Reading an antibody interface on a pyrin domain-containing protein

The surface this antibody Fv covers is largely polar: helical faces and short loops that mix acidic, basic and amide side chains, with an aromatic patch alongside. It belongs to a pyrin domain-containing protein from the fish subfamily Poeciliinae. Every structure and outcome here is a computed view of the interface, and none is a laboratory measurement.

Target: VGISGEEGREELLLDSLEQLNRDEFQTFKWYLQQHELEGHRSIPTSYLEQAERTKTVSKMIENYTEDVAVTVAVTILKKQQRNDLAQKLSNAHPGDYAIT

Starting Fv: VH: DVQLQESGPSLVKPSQTLSLTCSVTGDSVSSDDWSWIRKFPGNRLEYMGYVNYRGSTYYNPSLKSRISITRDTSKNQYYLDLNSVTTEDTATYYCANGNLEYWGQGTLVTVSA VL: DIVLTQSPATLSVTPGNSVSLSCRASQSVPMFLHWYQQKSHESPRLLIKYTSKSASGIPSRFSGSGSGTDFTLSINSVETEDFGMYFCQQSTISPYTFGGGTKLEIK

Predicted structure:
């Protein structure tokens, strides 16, 4: 069962990150600062260095906007082979996660 | 300082459920992530899964839904249940915190008829 | 799963000499690589996290390095208390996996 609506995207992202343990969250942030997406700047390392999960979500949304931020999160979770979380997130926010 | 200690049976019969307890002192179970790891004969280590600070779980796919990890914050304990064991589950079982910095002493569990 | 291959399987060394232990990952992906020591009848002890960051209380003679798929644990001037097993572990890709270990023994 998914969440809909604008406020739901922040909650979906936060819920996904809160299911990670601490090491997985550090790995997520590492992939996030490395992430390149055409038409968007990468998030500066200094914004993420000491960021908790809530601040990380805020920075993703500021940098990418809500829908793109969800797509980025799904991509990173797949890179970590947390396909369980990637699938859960993509089911709750349908979009085009399979373009390559 | 944080200390972890495994407890439970040392001998389990095939097809039964292996149930272990990890008792945590020096920190609250609710403030960290908590893992189970096992070491097979021959020094092979396997990460089994975790329950995180929010109570969310992750399980190694190799355990095929046989595994359950739960916690009880009022007792400051967390638990491993491994269903339908076979002799291949004979191992030393360790509890550890999320970044694997603090480990219990380990408990040998033998699965034998 | 990412396979971590440690070499050599056994390394004999005279105390005072320096050694390097190798961990090679099966995939060329960025990874968070950690090192553990396990002595006989003891639990694993975290030595190095995130490739090169020493864990709390770890002597400075232990250091880690590497990138890509190749990682090294270095022990400068091995002491008698250093003998035992050494394992690498990755946390980049779930499930976390461990190497097969290197036994460090007295020559």
């Amino acid at each position: 069962v998914g969440i809909s609506g604008e406020e739901g995207r922040e909650e979906l992202l936060l819920d996904s990150l809160e299911q990670l343990n601490r090491d997985e969250f550090q790995t997520f942030k590492w992939y996030l600062q490395q992430h390149e997406l055409e038409g968007h700047r990468s998030i500066p390392t200094s914004y993420l260095e000491q960021a908790e999960r809530t601040k990380t979500v805020s920075k993703m949304i500021e940098n990418y906007t809500e829908d793109v931020a969800v797509t980025v999160a799904v991509t990173i979770l797949k890179k970590q082979q947390r396909n369980d979380l990637a699938q859960k997130l993509s089911n709750a926010h349908p979009g085009d996660y399979a373009i390559t | 300082d944080v200390q972890l200690q495994e407890s439970g049976p040392s001998l389990v019969k095939p097809s039964q459920t292996l149930s272990l307890t990890c008792s945590v002192t020096g920190d609250s179970v609710s403030s960290d992530d908590w893992s189970w790891i096992r070491k097979f004969p021959g020094n092979r280590l396997e990460y089994m899964g975790y329950v995180n600070y929010r109570g969310s779980t992750y399980y190694n796919p190799s355990l095929k839904s046989r595994i359950s990890i739960t916690r009880d914050t009022s007792k400051n304990q967390y638990y491993l249940d491994l269903n339908s064991v076979t002799t291949e589950d004979t191992a030393t079982y360790y509890c550890a915190n999320g970044n694997l910095e603090y480990w219990g002493q380990g408990t040998l569990v033998t699965v034998s008829a | 799963d990412i396979v971590l291959t440690q070499s050599p399987a056994t390394l004999s060394v005279t105390p005072g000499n320096s050694v390097s232990l190798s961990c090679r990952a099966s995939q060329s992906v960025p990874m968070f690589l950690h090192w553990y020591q396990q002595k006989s009848h003891e639990s694993p002890r975290l030595l190095i996290k995130y490739t090169s960051k020493s864990a709390s209380g770890i002597p400075s003679r232990f250091s880690g390095s590497g990138s890509g798929t190749d990682f090294t644990l270095s022990i400068n001037s091995v002491e008698t208390e250093d003998f035992g097993m050494y394992f690498c572990q990755q946390s980049t890709i779930s499930p976390y996996t461990f190497g097969g270990g290197t036994k460090l023994e007295i020559k």

H: and L: mark the antibody's heavy and light chains, each numbered sequentially rather than by an antibody scheme; unprefixed residues are the target's. At the start, the heavy chain lies mainly along Glu18 to Glu24, while the light chain covers Asp23, Glu24, Thr27, Trp30, Tyr31 and Gln80 to Arg82. Each round alters the current lead, initially the starting Fv.

Round 1. The likely effect of H:Tyr53 to His with L:Ser91 to Lys is that binding gets neither stronger nor weaker. In CDR-H2, histidine trades the tyrosine's packing on Arg53 for a hydrogen bond to Glu18. In CDR-L3, lysine packs against Asp23 and forms a salt bridge with it, but the position's backbone hydrogen bond to Thr27 goes. H:Arg54 also switches its salt bridge from Glu18 to Asp15. Gains and losses may cancel, and neither substitution is kept.

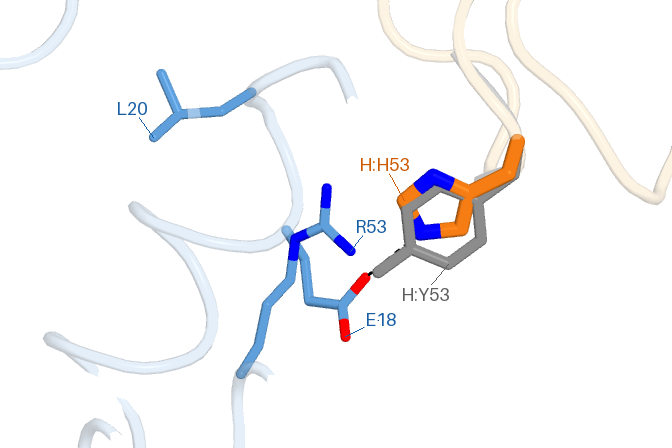
H:Tyr53 to His near Glu18, Leu20 and Arg53, with the old side chain gray, the new one orange and target residues blue. The close-ups each come from a single predicted structure, whose polar contacts are dashed; the discussion ignores those that don't recur across predictions.

Round 2. Predicted binding by the L:Ser91 to Asn variant resembles that of the current lead. The amide hydrogen-bonds to Asp23, replacing the backbone bond to Thr27, and L:Tyr96 stops packing on Glu24. As with lysine, reaching Asp23 looks like an exchange with no net profit. Serine stays.

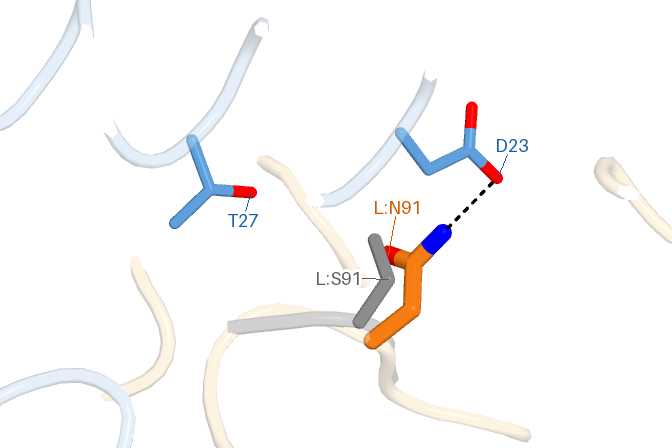
L:Ser91 to Asn, with Asp23 and Thr27.

Round 3. In simulations of the complex, the H:Tyr50 to Asn variant is predicted to bind far less favorably than the current lead. This CDR-H2 tyrosine packs on Asn21 and Glu24 and hydrogen-bonds to Glu24, Arg82 and the backbone of Gln19 and Asn21. The variant has no reliable placement on the target. Asparagine is polar too, but presumably lacks the reach and ring surface to tie these residues together. It is discarded.

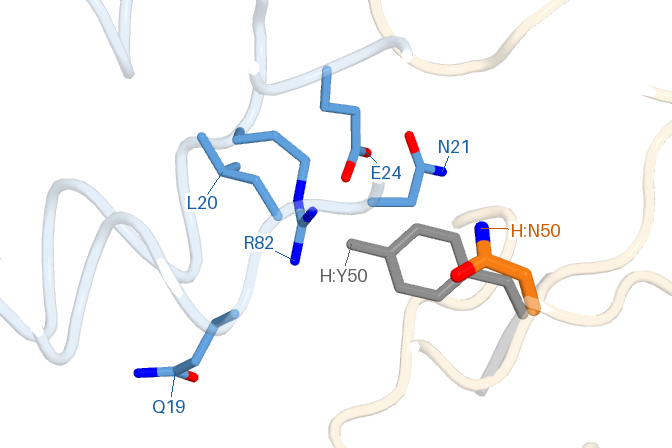
H:Tyr50 to Asn, with Gln19, Leu20, Asn21, Glu24 and Arg82.

Round 4. Next comes L:Tyr96 to Trp, predicted to bind more tightly than the current lead. The CDR-L3 tyrosine hydrogen-bonds to Asn21 and packs on Asp23 and Glu24; tryptophan gives up the bond and packs against all of them. Even polar residues offer surfaces to pack on, and the broader ring plausibly covers them better. This variant becomes the current lead.

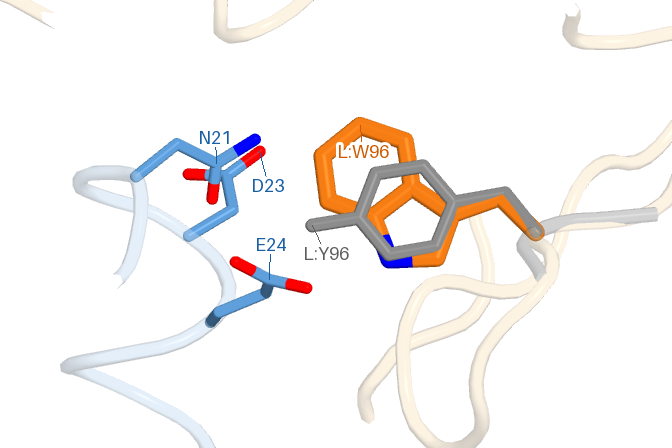
L:Tyr96 to Trp, with Asn21, Asp23 and Glu24.

Round 5. In this model, H:Tyr53 to Val appears to leave the antibody no better or worse at binding. The tyrosine rests against Arg53, whereas the short valine makes no lasting contact with the target. Together with the histidine variant, this suggests that the ring contributes little. The lead is unchanged.

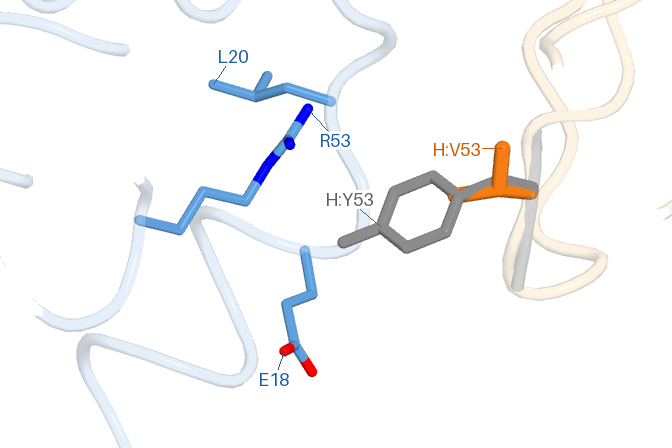
H:Tyr53 to Val, with Glu18, Leu20 and Arg53.

Round 6. Relative to the current lead, H:Asn99 to Arg with L:Pro30 to Ile weakens the predicted association. In CDR-H3, asparagine only grazes Asp23; arginine forms a salt bridge with it but also brings positive charge close to Arg22. In CDR-L1, isoleucine keeps the proline's packing on Trp30 and adds Tyr31. Charge repulsion may outweigh these gains, though losing proline's rigidity could also matter. Both are dropped.

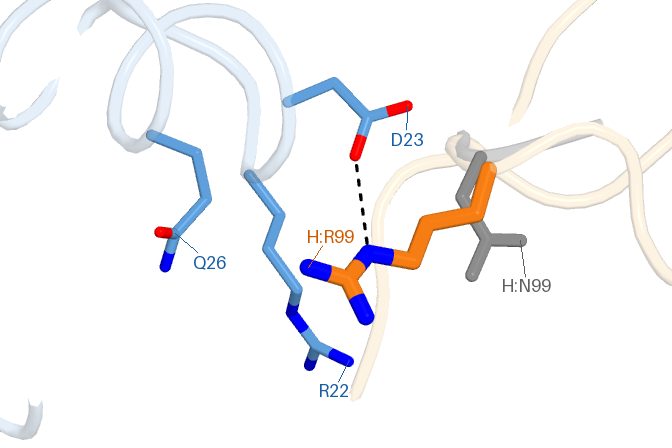
H:Asn99 to Arg, with Arg22, Asp23 and Gln26.

Round 7. The likely effect of H:Gly98 to Lys is that binding gets much weaker. This CDR-H3 glycine lightly brushes Asn21 and Asp23, and with lysine the complex has no dependable pose. There may be no room for a long side chain, or the loop may need a backbone shape that glycine permits. Glycine is retained.

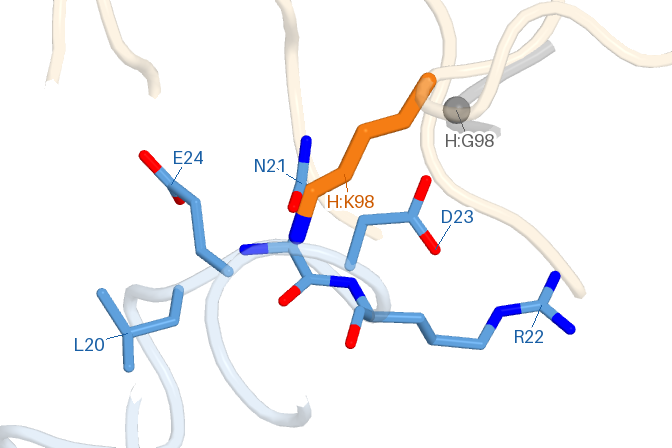
H:Gly98 to Lys, laid onto the earlier design's pose beside Leu20 through Glu24.

Round 8. Predicted binding by the variant combining H:Tyr50 to Gln and L:Ser94 to Thr trails far behind that of the current lead. The CDR-L3 serine hydrogen-bonds to Glu24, pairs backbone to backbone with Gln80 and packs on Arg82, so both substitutions touch the network around Glu24 and Arg82. No trustworthy pose emerges, and the pair is rejected. Losing the tyrosine could suffice, as in round 3, which leaves threonine's own effect unknown.

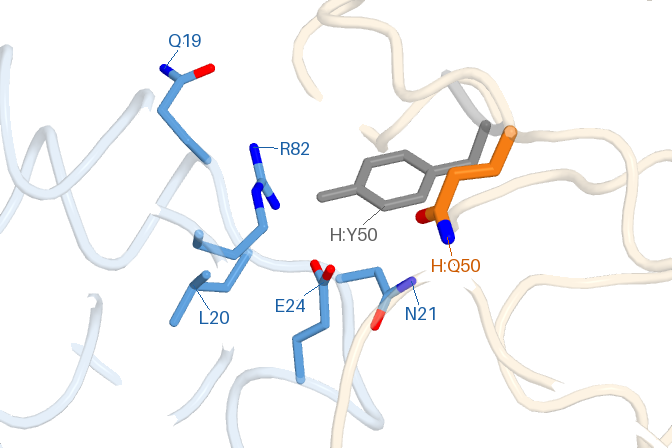
H:Tyr50 to Gln, with Gln19, Leu20, Asn21, Glu24 and Arg82.

Round 9. In simulations, the H:Arg54 to Tyr variant is predicted to bind less favorably than the current lead. The CDR-H2 arginine packs on Glu18 and forms a salt bridge with it; tyrosine packs on Glu18 and Arg53 but carries no charge. Nearby, H:Tyr53 leaves Arg53, and H:Asn52 gains packing on Asn21 while losing a bond to the Gln19 backbone. Charge pairing seems worth more here than an extra ring, and arginine stays.

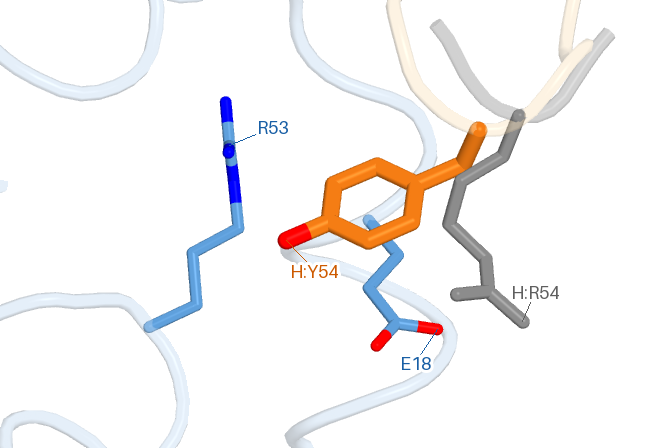
H:Arg54 to Tyr, with Glu18 and Arg53.

Round 10. Consider H:Asn99 to Thr with L:Thr92 to Ala, modelled as tighter than the current lead. Threonine at H:99 turns a glancing contact with Asp23 into packing, without placing a charge beside Arg22 as arginine does. In CDR-L3, alanine gives up packing on Tyr31 and only skims Thr27, Tyr31 and Gln80. A closer fit at Asp23 may explain the gain, but the substitutions are not tested separately. Both enter the lead.

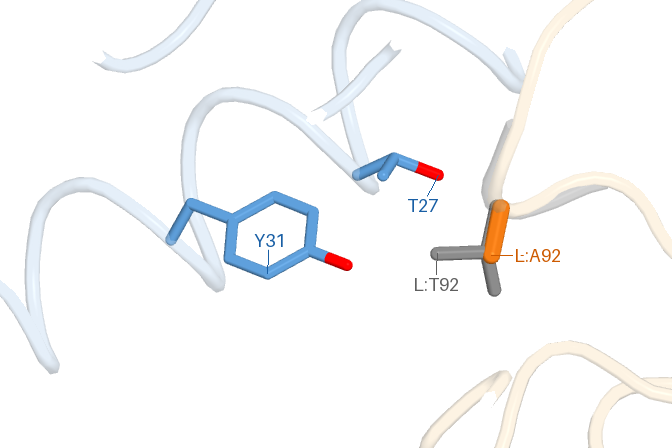
L:Thr92 to Ala, with Thr27 and Tyr31.

Round 11. In this model, H:Tyr50 to Trp with H:Asn52 to Phe appears to leave the antibody much worse at binding. In CDR-H2, H:Asn52 hydrogen-bonds to the backbone of Glu18, Gln19 and Leu20, which a phenylalanine side chain cannot do. Tryptophan keeps H:50 aromatic but is bulkier and has no hydroxyl. The variant cannot be placed with confidence; either change might be responsible, and neither is kept.

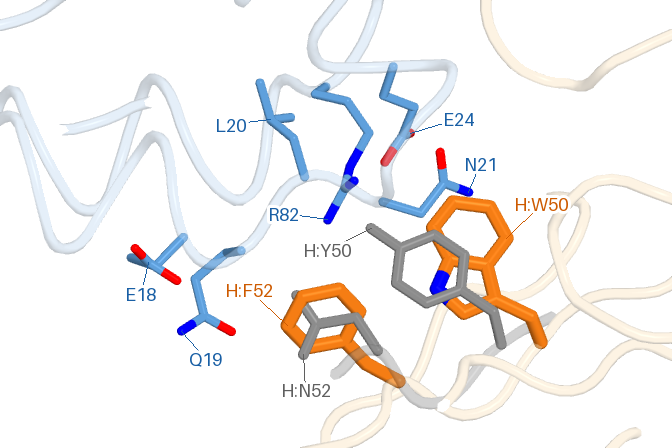
H:Tyr50 to Trp and H:Asn52 to Phe, with Glu18 through Asn21, Glu24 and Arg82.

Round 12. Relative to the current lead, L:Met31 to Ile with L:Tyr50 to Asp strengthens the predicted association. In CDR-L1, methionine's packing on Trp30 fades to a light touch. In CDR-L2, the tyrosine's hydrogen bond to Asp23 disappears, and aspartate finds no stable partner on the target. H:Tyr53 also loses a hydrogen bond to Arg53. However, L:Pro30 now packs on Tyr31 and L:Phe32 on Gln26. The substituted residues' own contacts do not explain the gain; CDR-L1 may simply settle better. Both are carried forward.

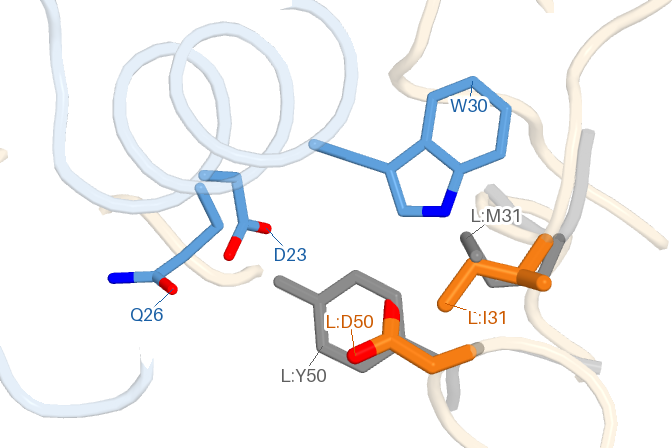
L:Met31 to Ile and L:Tyr50 to Asp, with Asp23, Gln26 and Trp30.

Round 13. The likely effect of H:Asn52 to Tyr with H:Tyr53 to Asp is that binding gets much weaker. The new tyrosine packs along Glu18 to Asn21, hydrogen-bonds to Arg53 and keeps the backbone bonds to Glu18 and Leu20, though not Gln19. Aspartate loses the packing on Arg53. Elsewhere, H:Asp33 swaps its bond to the Arg22 backbone for one to Asn21, H:Ser56 leaves Gln19, and L:Ser94 loses its bond to Glu24. The ring may be displacing its neighbors, although a negative charge near Glu18 could also hurt. The lead stands.

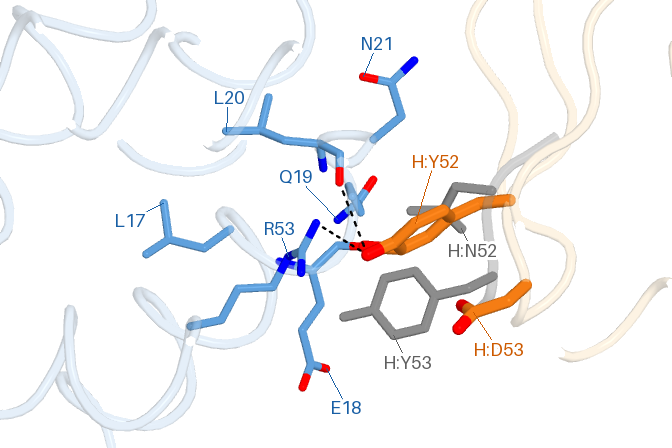
H:Asn52 to Tyr and H:Tyr53 to Asp, with Leu17 through Asn21 and Arg53.

Round 14. Predicted binding by the L:Lys49 to Arg variant resembles that of the current lead. This framework position forms a salt bridge with Asp23 either way, although with arginine H:Thr99 stops packing on Asp23 and L:Phe32 on Gln26. Either positive side chain seems adequate, and lysine remains.

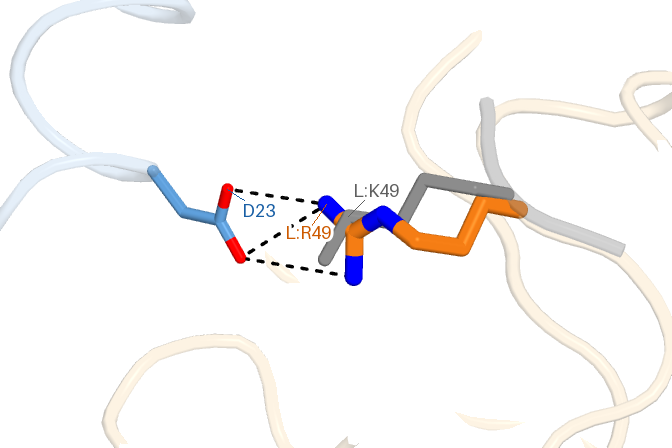
L:Lys49 to Arg, with Asp23.

Round 15. In simulations, the H:Tyr50 to Glu variant is predicted to bind far less favorably than the current lead and adopts no convincing pose. Glutamate might pair with Arg82, but it would also face the like-charged Glu24. Since neutral replacements fare badly too, the simpler inference is that the site needs tyrosine's particular combination of ring and hydroxyl. Tyrosine stays.

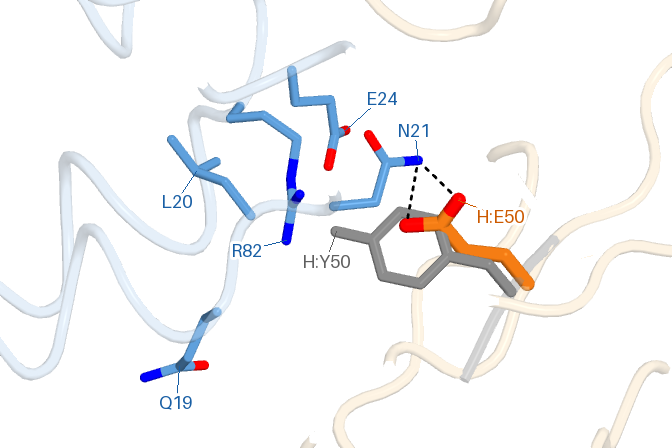
H:Tyr50 to Glu, with Gln19, Leu20, Asn21, Glu24 and Arg82.

Round 16. Now take L:Ala92 to Gln with L:Ile93 to Asn, predicted to be looser than the current lead. Both new CDR-L3 amides hydrogen-bond to Tyr31, and the asparagine packs on Gln80 as well as isoleucine's partner, Gln81. L:Ile31 gains packing on Trp30 and L:Ser94 on Gln81, while L:Pro30 loses Tyr31. The added contacts do not account for the decline; perhaps the new bonds fail to repay the cost of stripping water from the amides. Neither is kept.

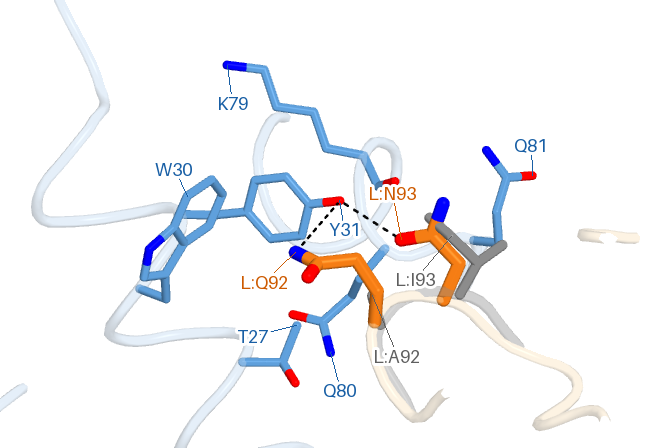
L:Ala92 to Gln and L:Ile93 to Asn, with Thr27, Trp30, Tyr31 and Lys79 through Gln81.

Round 17. In this model, H:Asp33 to Thr with L:Pro30 to Met appears to leave the antibody much worse at binding. The CDR-H1 aspartate packs on Asn21 and hydrogen-bonds to the Arg22 backbone, while the proline lies against Trp30 and Tyr31. The variant's placement is too uncertain to read contacts from. Threonine may miss the backbone bond, or flexible methionine may loosen CDR-L1. Both are discarded.

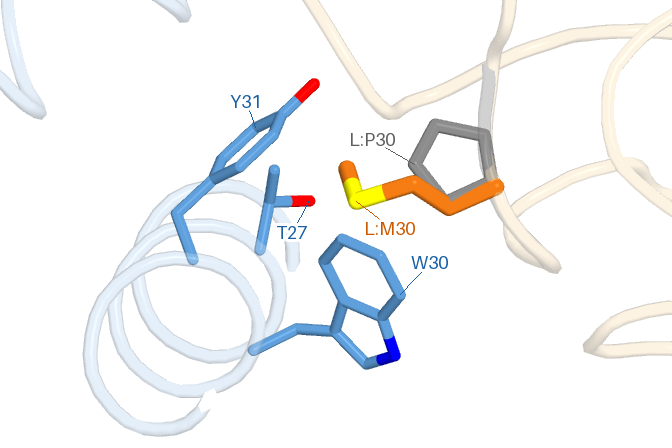
L:Pro30 to Met, laid onto the earlier design's pose beside Thr27, Trp30 and Tyr31.

The best design overall is the lead from round 12, carrying H:Asn99 to Thr, L:Met31 to Ile, L:Tyr50 to Asp, L:Thr92 to Ala and L:Tyr96 to Trp. It is predicted to bind far better than the start, with a confidently modelled interface.

Final Fv: VH: DVQLQESGPSLVKPSQTLSLTCSVTGDSVSSDDWSWIRKFPGNRLEYMGYVNYRGSTYYNPSLKSRISITRDTSKNQYYLDLNSVTTEDTATYYCANGTLEYWGQGTLVTVSA VL: DIVLTQSPATLSVTPGNSVSLSCRASQSVPIFLHWYQQKSHESPRLLIKDTSKSASGIPSRFSGSGSGTDFTLSINSVETEDFGMYFCQQSAISPWTFGGGTKLEIK

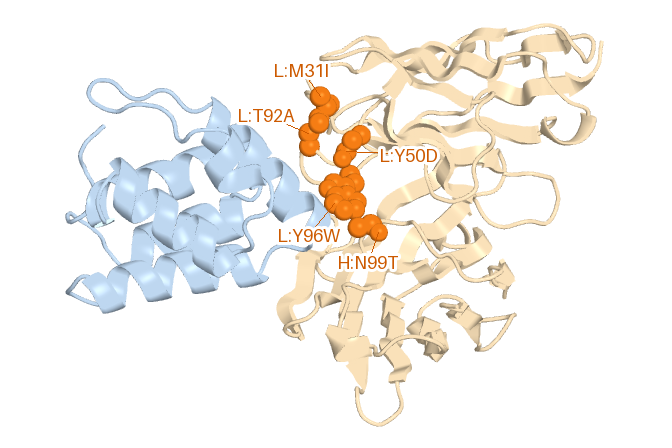
The whole final complex, with the target pale blue, the antibody pale orange and side chains that differ from the start as orange spheres.

What does this target want? The predictions favor a close fit along Glu18 to Glu24. Keep tyrosine at H:50 to link that stretch to Arg82, glycine at H:98, and a positive side chain at H:54 for Glu18. The broad tryptophan ring at L:96 is the only gain traced to a single substitution. Small polar residues at H:33, H:52 and L:94 supply hydrogen bonds and are best preserved, though each is changed only in company.

Around Asp23, the favored design has lysine or arginine at L:49 and a compact, neutral threonine at H:99. Over Trp30 and its neighbors it keeps L:Pro30 and L:Phe32, with L:Ile31, L:Asp50 and L:Ala92 making little direct contact. H:53 and L:91 tolerate some variety without predicted benefit. The predictions argue against replacing H:Tyr50 or lengthening H:98 and, less certainly, against rings at H:52, positive charge beside Arg22 and extra amides at Tyr31.